Biochemist: Which surface does this minibinder cover on YhcF, the GntR-family DNA-binding transcriptional regulator from Jiangella?

Structural biologist: A patch of helices, loops and strand, rich in arginine, with an exposed tyrosine to one side. The binder lays two helices across it. Every structure and binding outcome here is computed, not measured.

Biochemist: The target sequence is: MTVADEFDPDEDRPGYKLVHLADHLTAKIADGRLSAGARLPSQRDMAAEYRVSTNTIVRALDVLRERGLIVTFRYKGTYVVEDPAPLLEPLDGTEGEESTS

The starting binder is: SKEEEKEEKKKYYEELKALFEDIKKEYEEKKKSNGDSGEGASDVRRNYLYYKKQLEELAKDIEELES

This is the structural model for those sequences.
Amino acid sequence: MTVADEFDPDEDRPGYKLVHLADHLTAKIADGRLSAGARLPSQRDMAAEYRVSTNTIVRALDVLRERGLIVTFRYKGTYVVEDPAPLLEPLDGTEGEESTS
Amino acid sequence: SKEEEKEEKKKYYEELKALFEDIKKEYEEKKKSNGDSGEGASDVRRNYLYYKKQLEELAKDIEELES
């Protein structure tokens, strides 16, 4: 599955900017662009990078946190979990549903 | 070390404080414009309260290290 390299806030996608951003960040974790165990940039820096409001970033990170993809330490910030791969797989089915001959 | 831990917490506190000021502004602006209605109002309020609590707890941790 190919995911976008950059987030484009001007893209007119169905749904809220929040969902689009959460998908983008999840893809970066899946690609290793946001490395397992690595500290995320500050949320203000992320808001500037993705050109969205700070509250949109906070909400997107809430989605990732609720899915267990990130952890926030009140004393040093937000980090990608050490083993995100199992958490990135679809939950509605098994991986054996690919069309193969 | 205790000194490294204190410096890390103070650095993160400053990042959170800057973040909180942005969130606080948006919360106050949405309150004046929409009151308690409109899209995203509850989310902005939730974020405001969450980060206010995080700052208060972190400040207490830092103060404890300085005592």

What happens in the first step, when binder Ile23 goes to Leu and Asp61 to Ala?

Structural biologist: Ile23 grazes target Thr54, Asn55 and Val58, and Asp61 forms a salt bridge with target Arg74. The predicted effect is strongly positive, making this the running best. Leu23 settles against those three residues, while Ala61 trades the bridge for contact with target Tyr75. Better nonpolar packing may explain the gain, though neither swap is isolated.

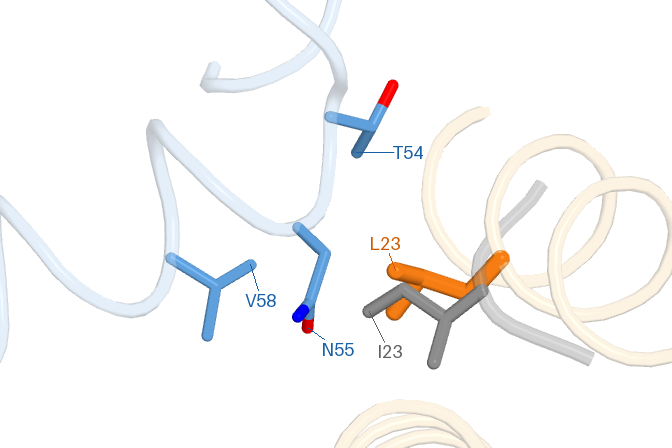
Binder Ile23 to Leu beside target Thr54, Asn55 and Val58, with the old side chain gray, the new orange and the target blue. Dashes in these pictures mark polar contacts in a single prediction; the text goes by what most predictions agree on, which may be fewer bonds.

Biochemist: Keeping both, what about Ala18 to Gln and Asn47 to Val?

Structural biologist: Ala18 rests on target Arg44; Asn47 hydrogen-bonds to target Asn55 and touches Val58. The predicted effect is strongly negative, with no reliable binding pose. Valine's side chain cannot make that hydrogen bond, and glutamine may crowd the arginine.

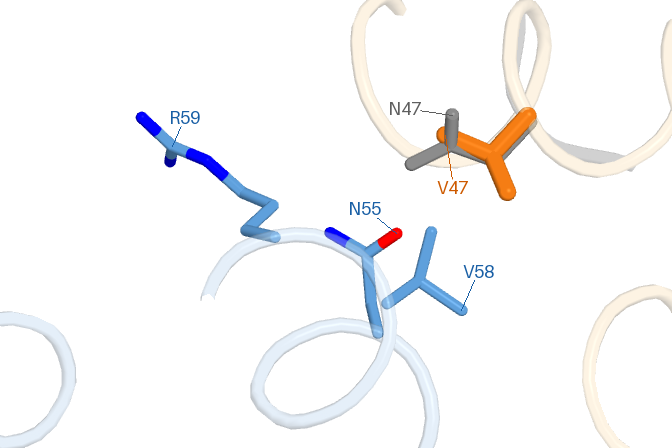
Asn47 to Val, overlaid on the earlier pose, with target Asn55, Val58 and Arg59.

Biochemist: And Glu26 to Asp, Asp43 to Glu and Glu57 to Asp?

Structural biologist: Glu26 and Asp43 hydrogen-bond to target Asn55, the former to its backbone, and Glu57 pairs with target Arg74. A large negative effect is predicted, and the binder's placement becomes uncertain. The charges are unchanged, so side-chain reach probably matters.

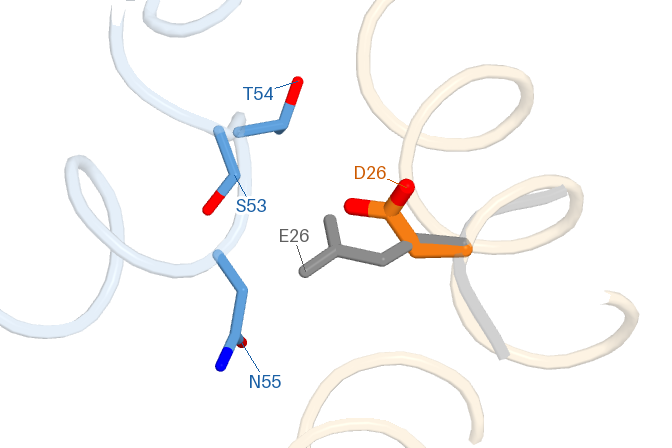
Glu26 to Asp, overlaid on the earlier pose, with target Ser53, Thr54 and Asn55.

Biochemist: What about Lys9 to Tyr, Leu19 to Ala and Gln54 to Met?

Structural biologist: Lys9 lies against target Tyr75, Leu19 meets target Gln43 and Thr54, and Gln54 brushes target Arg74. The predicted effect is sharply negative, leaving no dependable pose. Shortening Leu19 may open a gap in the interface.

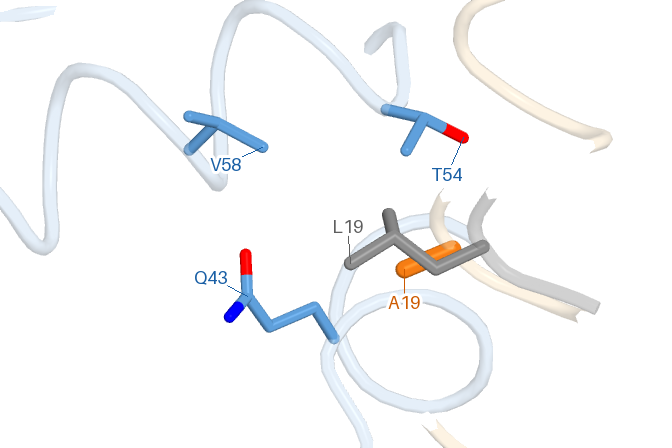
Leu19 to Ala, overlaid on the earlier pose, with target Gln43, Thr54 and Val58.

Biochemist: Suppose Lys9 to Tyr comes with Phe20 to Val and Ser33 to Ala.

Structural biologist: Only Lys9 has a steady partner, target Tyr75. The predicted effect is positive, and all three swaps join the running best. Tyr9 touches target Tyr75 and Lys76; elsewhere, binder Glu21 gains a salt bridge to target Arg44, while binder Lys11 nears the like-charged target Arg39. The ring's broader contact may help, though credit is shared. The previous step's loss now looks attributable to its other swaps.

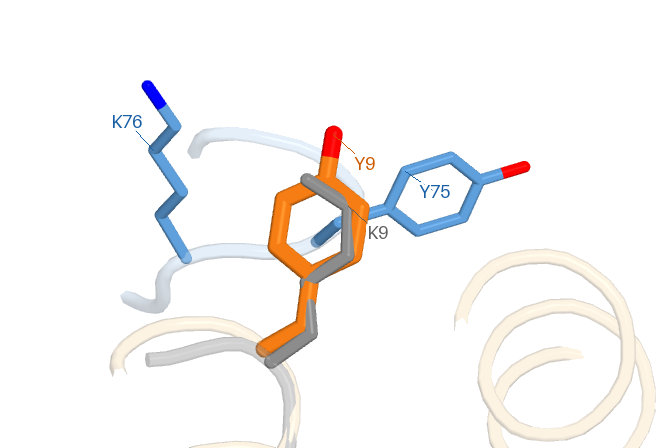
Lys9 to Tyr beside target Tyr75 and Lys76.

Biochemist: From there, Tyr9 to Ile, Leu23 to Gln and Leu58 to Trp?

Structural biologist: Tyr9 contacts target Tyr75 and Lys76, Leu58 shares that tyrosine, and Leu23 covers target Thr54 and Asn55. The predicted effect is strongly negative, with no trustworthy pose. Reshaping both contacts at the tyrosine, or making position 23 polar, could spoil the packing.

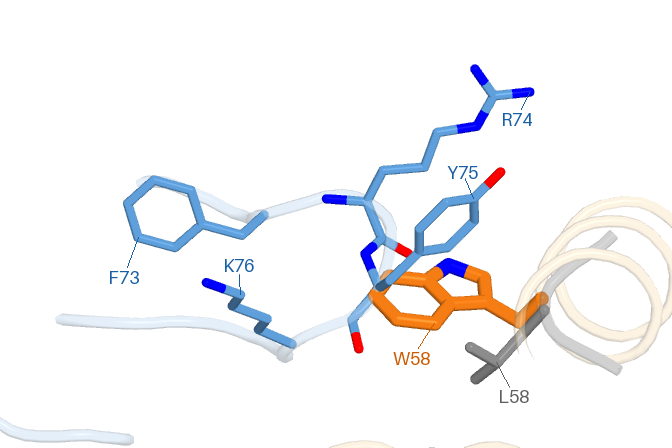
Leu58 to Trp, overlaid on the earlier pose, with target Phe73 through Lys76.

Biochemist: How about Tyr9 to Glu, Leu23 to Met and Glu26 to Gln?

Structural biologist: Tyr9 sits on target Tyr75 and Lys76; Leu23 and Glu26 both meet target Asn55. The model predicts a large negative effect and cannot place the binder reliably. Losing the ring may cost packing, and neutral glutamine may hold the backbone less well.

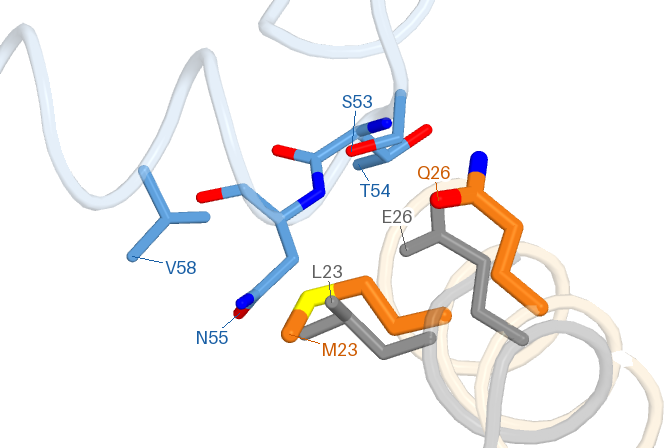
Leu23 to Met and Glu26 to Gln, overlaid on the earlier pose, with target Thr54, Asn55 and Val58.

Biochemist: What do Lys11 to Ala and Asp43 to Ser do?

Structural biologist: Lys11 is near target Arg39, while Asp43 bonds to target Asn55 and forms a salt bridge with Arg59. The predicted effect is about neutral, so neither swap is kept. Ala11 has no steady contact, and Ser43 retains only the hydrogen bond. Either the bridge matters little, or relieving the repulsion offsets its loss.

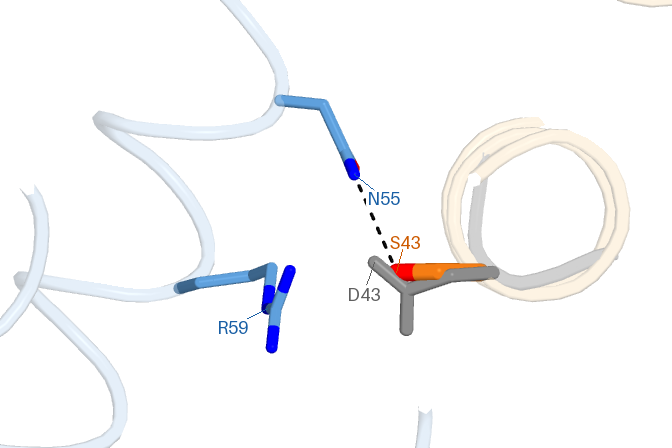
Asp43 to Ser, with the old binder overlaid on the new pose, beside target Asn55 and Arg59.

Biochemist: And Glu15 to Trp with Glu26 to Thr?

Structural biologist: Glu15 pairs with target Arg39 and touches Ser42; Glu26 holds the backbone of target Asn55. The predicted effect is heavily negative, and the pose is unresolved. Tryptophan cannot form the salt bridge, and threonine is probably too short for the backbone bond.

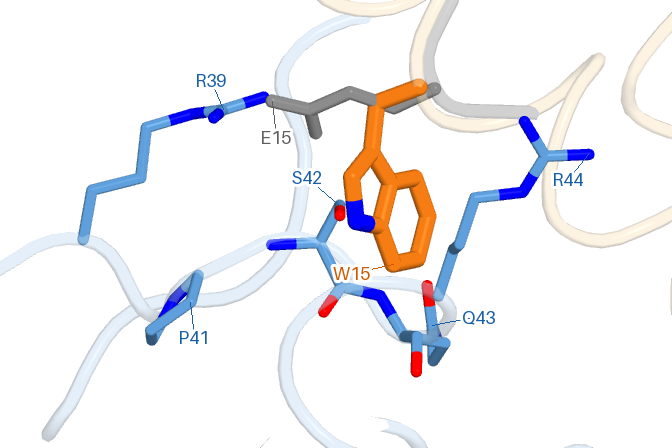
Glu15 to Trp, overlaid on the earlier pose, with target Arg39, Ser42 and Arg44.

Biochemist: What about Glu15 to Phe, Leu23 to Asp and Asn47 to Asp?

Structural biologist: Glu15 engages target Arg39, and the other two meet target Asn55. This step has a large negative predicted effect, without a credible pose. Besides losing an ion pair, it may bury charges that prefer water.

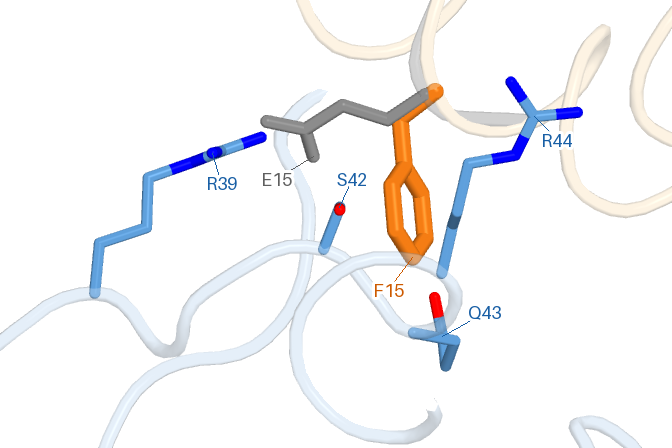
Glu15 to Phe, overlaid on the earlier pose, with target Arg39, Ser42 and Arg44.

Biochemist: Leu58 to Asn with Glu64 to Lys?

Structural biologist: Leu58 leans on target Tyr75, and Glu64 has no regular target partner. The predicted effect is strongly negative, with no clear placement. Losing nonpolar contact with the ring is the likelier cause, although the charge reversal could also hurt against this basic surface.

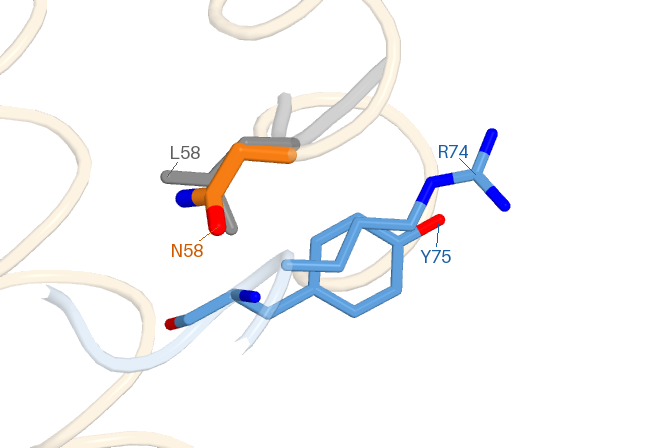
Leu58 to Asn, overlaid on the earlier pose, with target Arg74 and Tyr75.

Biochemist: How do Asp43 to Arg and Leu58 to Met fare?

Structural biologist: Asp43 engages target Asn55 and Arg59; Leu58 meets target Tyr75. A sharply negative effect is predicted, and no reliable pose emerges. The new arginine would plausibly repel target Arg59, though methionine may contribute.

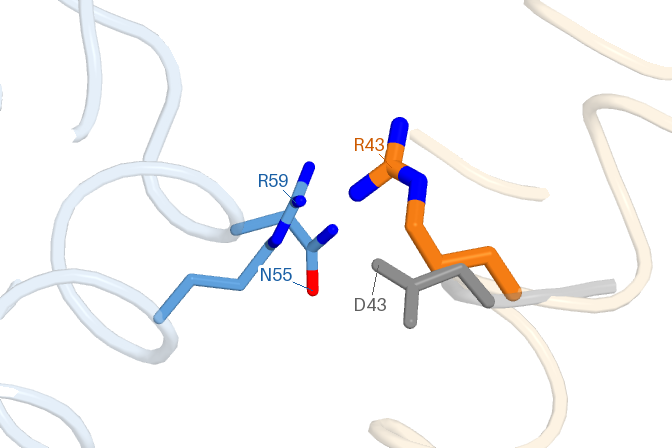
Asp43 to Arg, overlaid on the earlier pose, with target Asn55 and Arg59.

Biochemist: And Leu19 to Ile with Asp22 to Asn?

Structural biologist: Leu19 touches target Gln43; Asp22 pairs with target Arg44 and rests on Thr54. The predicted effect is strongly negative, leaving the pose uncertain. Sizes hardly change, which points to the lost charge or the altered branching.

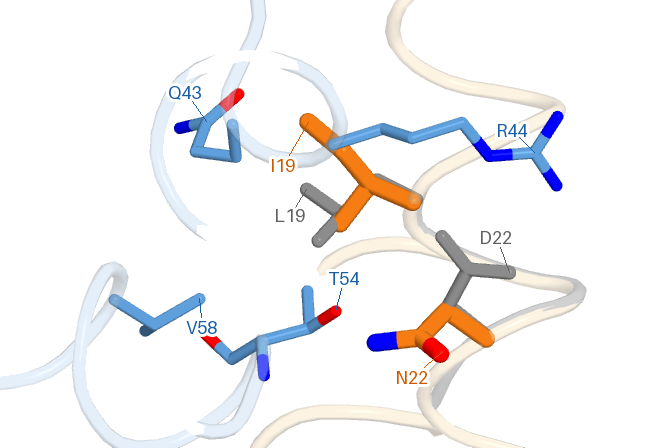
Leu19 to Ile and Asp22 to Asn, overlaid on the earlier pose, with target Gln43, Arg44 and Thr54.

Biochemist: What about Ala18 to Ser and Asp22 to Gly?

Structural biologist: Both original residues contact target Arg44. The predicted effect is negative and large, with no dependable complex. Glycine removes the salt-bridging group and may also loosen the helix.

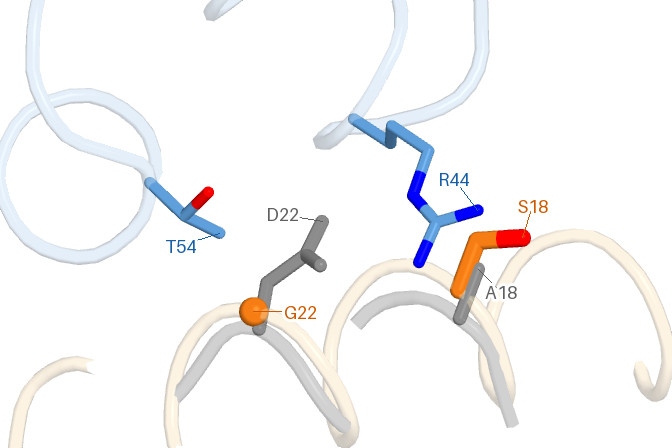
Asp22 to Gly and Ala18 to Ser, overlaid on the earlier pose, with target Arg44 and Thr54.

Biochemist: Suppose Ala18 to Ser comes with Leu19 to Gln and Leu23 to Phe.

Structural biologist: Ala18 meets target Arg44, Leu19 target Gln43, and Leu23 target Thr54 and Asn55. The prediction is a strongly negative effect, without a settled pose. Two nonpolar contacts turn polar and the third grows bulkier, any of which might disturb a close fit.

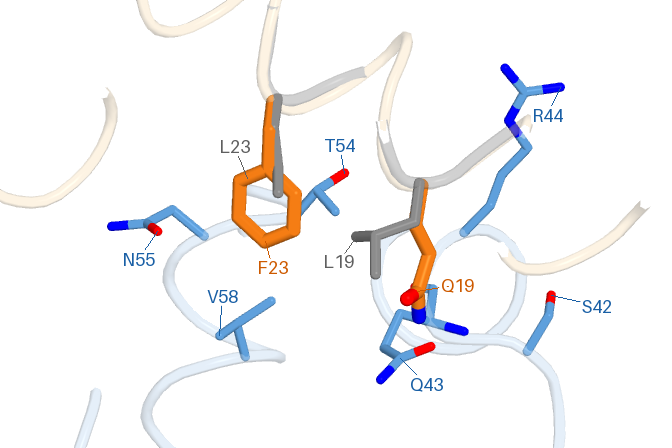
Leu23 to Phe and Leu19 to Gln, overlaid on the earlier pose, with target Gln43, Thr54 and Asn55.

Biochemist: What follows from Tyr9 to Ile, Ala18 to Trp and Glu26 to His?

Structural biologist: Tyr9 touches target Tyr75 and Lys76, Ala18 target Arg44, and Glu26 the backbone of target Asn55. The predicted effect is strongly negative, and the binder sits differently. Ile9 has no steady contact, Trp18 lies on target Phe73 and Arg74, and His26 on target Arg65 and Glu66. Tryptophan may be too large for the original arrangement.

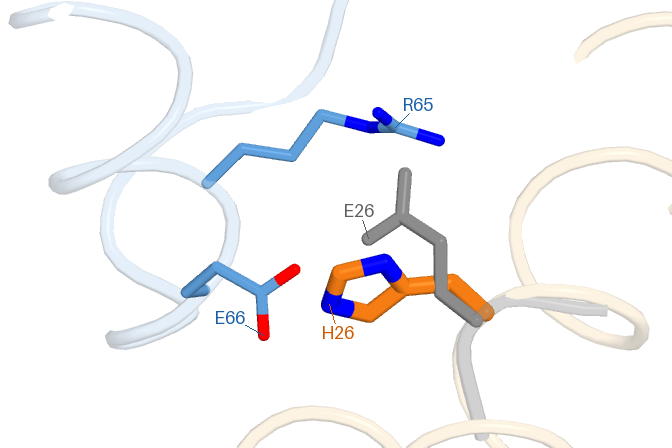
Glu26 to His, with the old binder overlaid on the new pose, beside target Arg65 and Glu66.

Biochemist: And Glu26 to Val with Tyr51 to Phe?

Structural biologist: Glu26 bonds to the backbone of target Asn55, and Tyr51 covers target Val58. A large negative effect is predicted, with no convincing pose. Valine cannot supply that bond, a plausible cause, but the missing tyrosine hydroxyl could matter too.

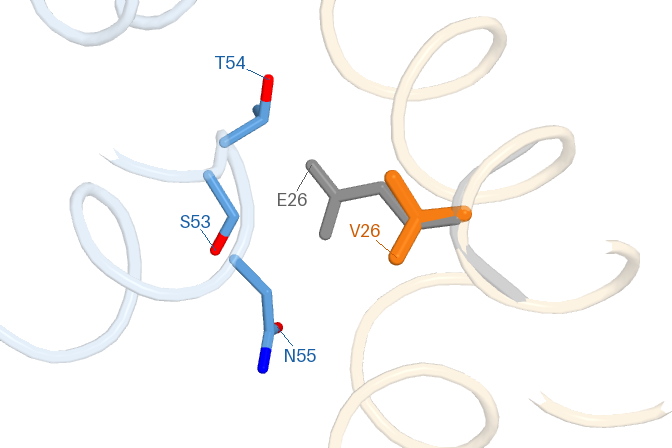
Glu26 to Val, overlaid on the earlier pose, with target Ser53, Thr54 and Asn55.

Biochemist: What about Glu15 to Gln, Asn47 to Glu and Ala61 to Leu?

Structural biologist: Glu15 pairs with target Arg39, Asn47 meets target Asn55 and Val58, and Ala61 touches target Tyr75. The predicted effect is heavily negative, and placement is unreliable. Glutamine forfeits the charge pair, while the two larger side chains may crowd the interface.

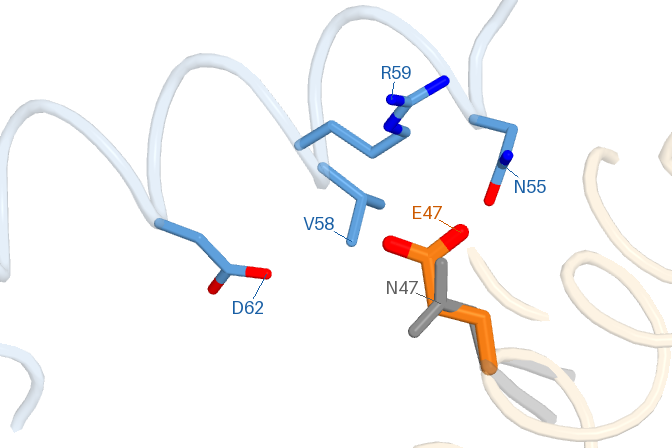
Asn47 to Glu, overlaid on the earlier pose, with target Asn55, Val58, Arg59 and Asp62.

Biochemist: Which design is best overall?

Structural biologist: The one from the fifth step, carrying Lys9 to Tyr, Phe20 to Val, Ile23 to Leu, Ser33 to Ala and Asp61 to Ala. Its predicted binding is far better than the starting design's, with a confidently modelled interface.

Its sequence is: SKEEEKEEYKKYYEELKALVEDLKKEYEEKKKANGDSGEGASDVRRNYLYYKKQLEELAKAIEELES

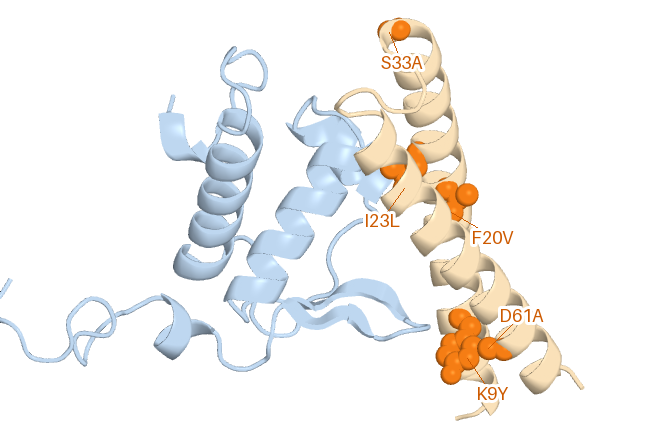
The final complex, target pale blue and binder pale orange, with side chains that differ from the start as orange spheres.

Biochemist: So what does this target want from a binder?

Structural biologist: The predictions favor acids facing its basic residues: binder Glu15 at target Arg39, Glu21 and Asp22 at target Arg44, Glu57 at target Arg74, and Glu8 at target Lys76. Target Asn55 takes hydrogen bonds from binder Glu26, Asn47 and position 43, where serine appears tolerable.

They also favor closely fitted packing. Binder Tyr9, Tyr12, Leu58 and Ala61 surround target Tyr75, and binder Tyr51 covers target Val58. A small Ala18 and leucines at 19 and 23 fit against the target's helices.

Because the swaps come in groups, single-position rules remain inferences. Still, the predictions favor avoiding extra bulk at 18, polar replacements for the contacting leucines, positive charge at 43, and removing or shortening the acids at 15, 22 and 26.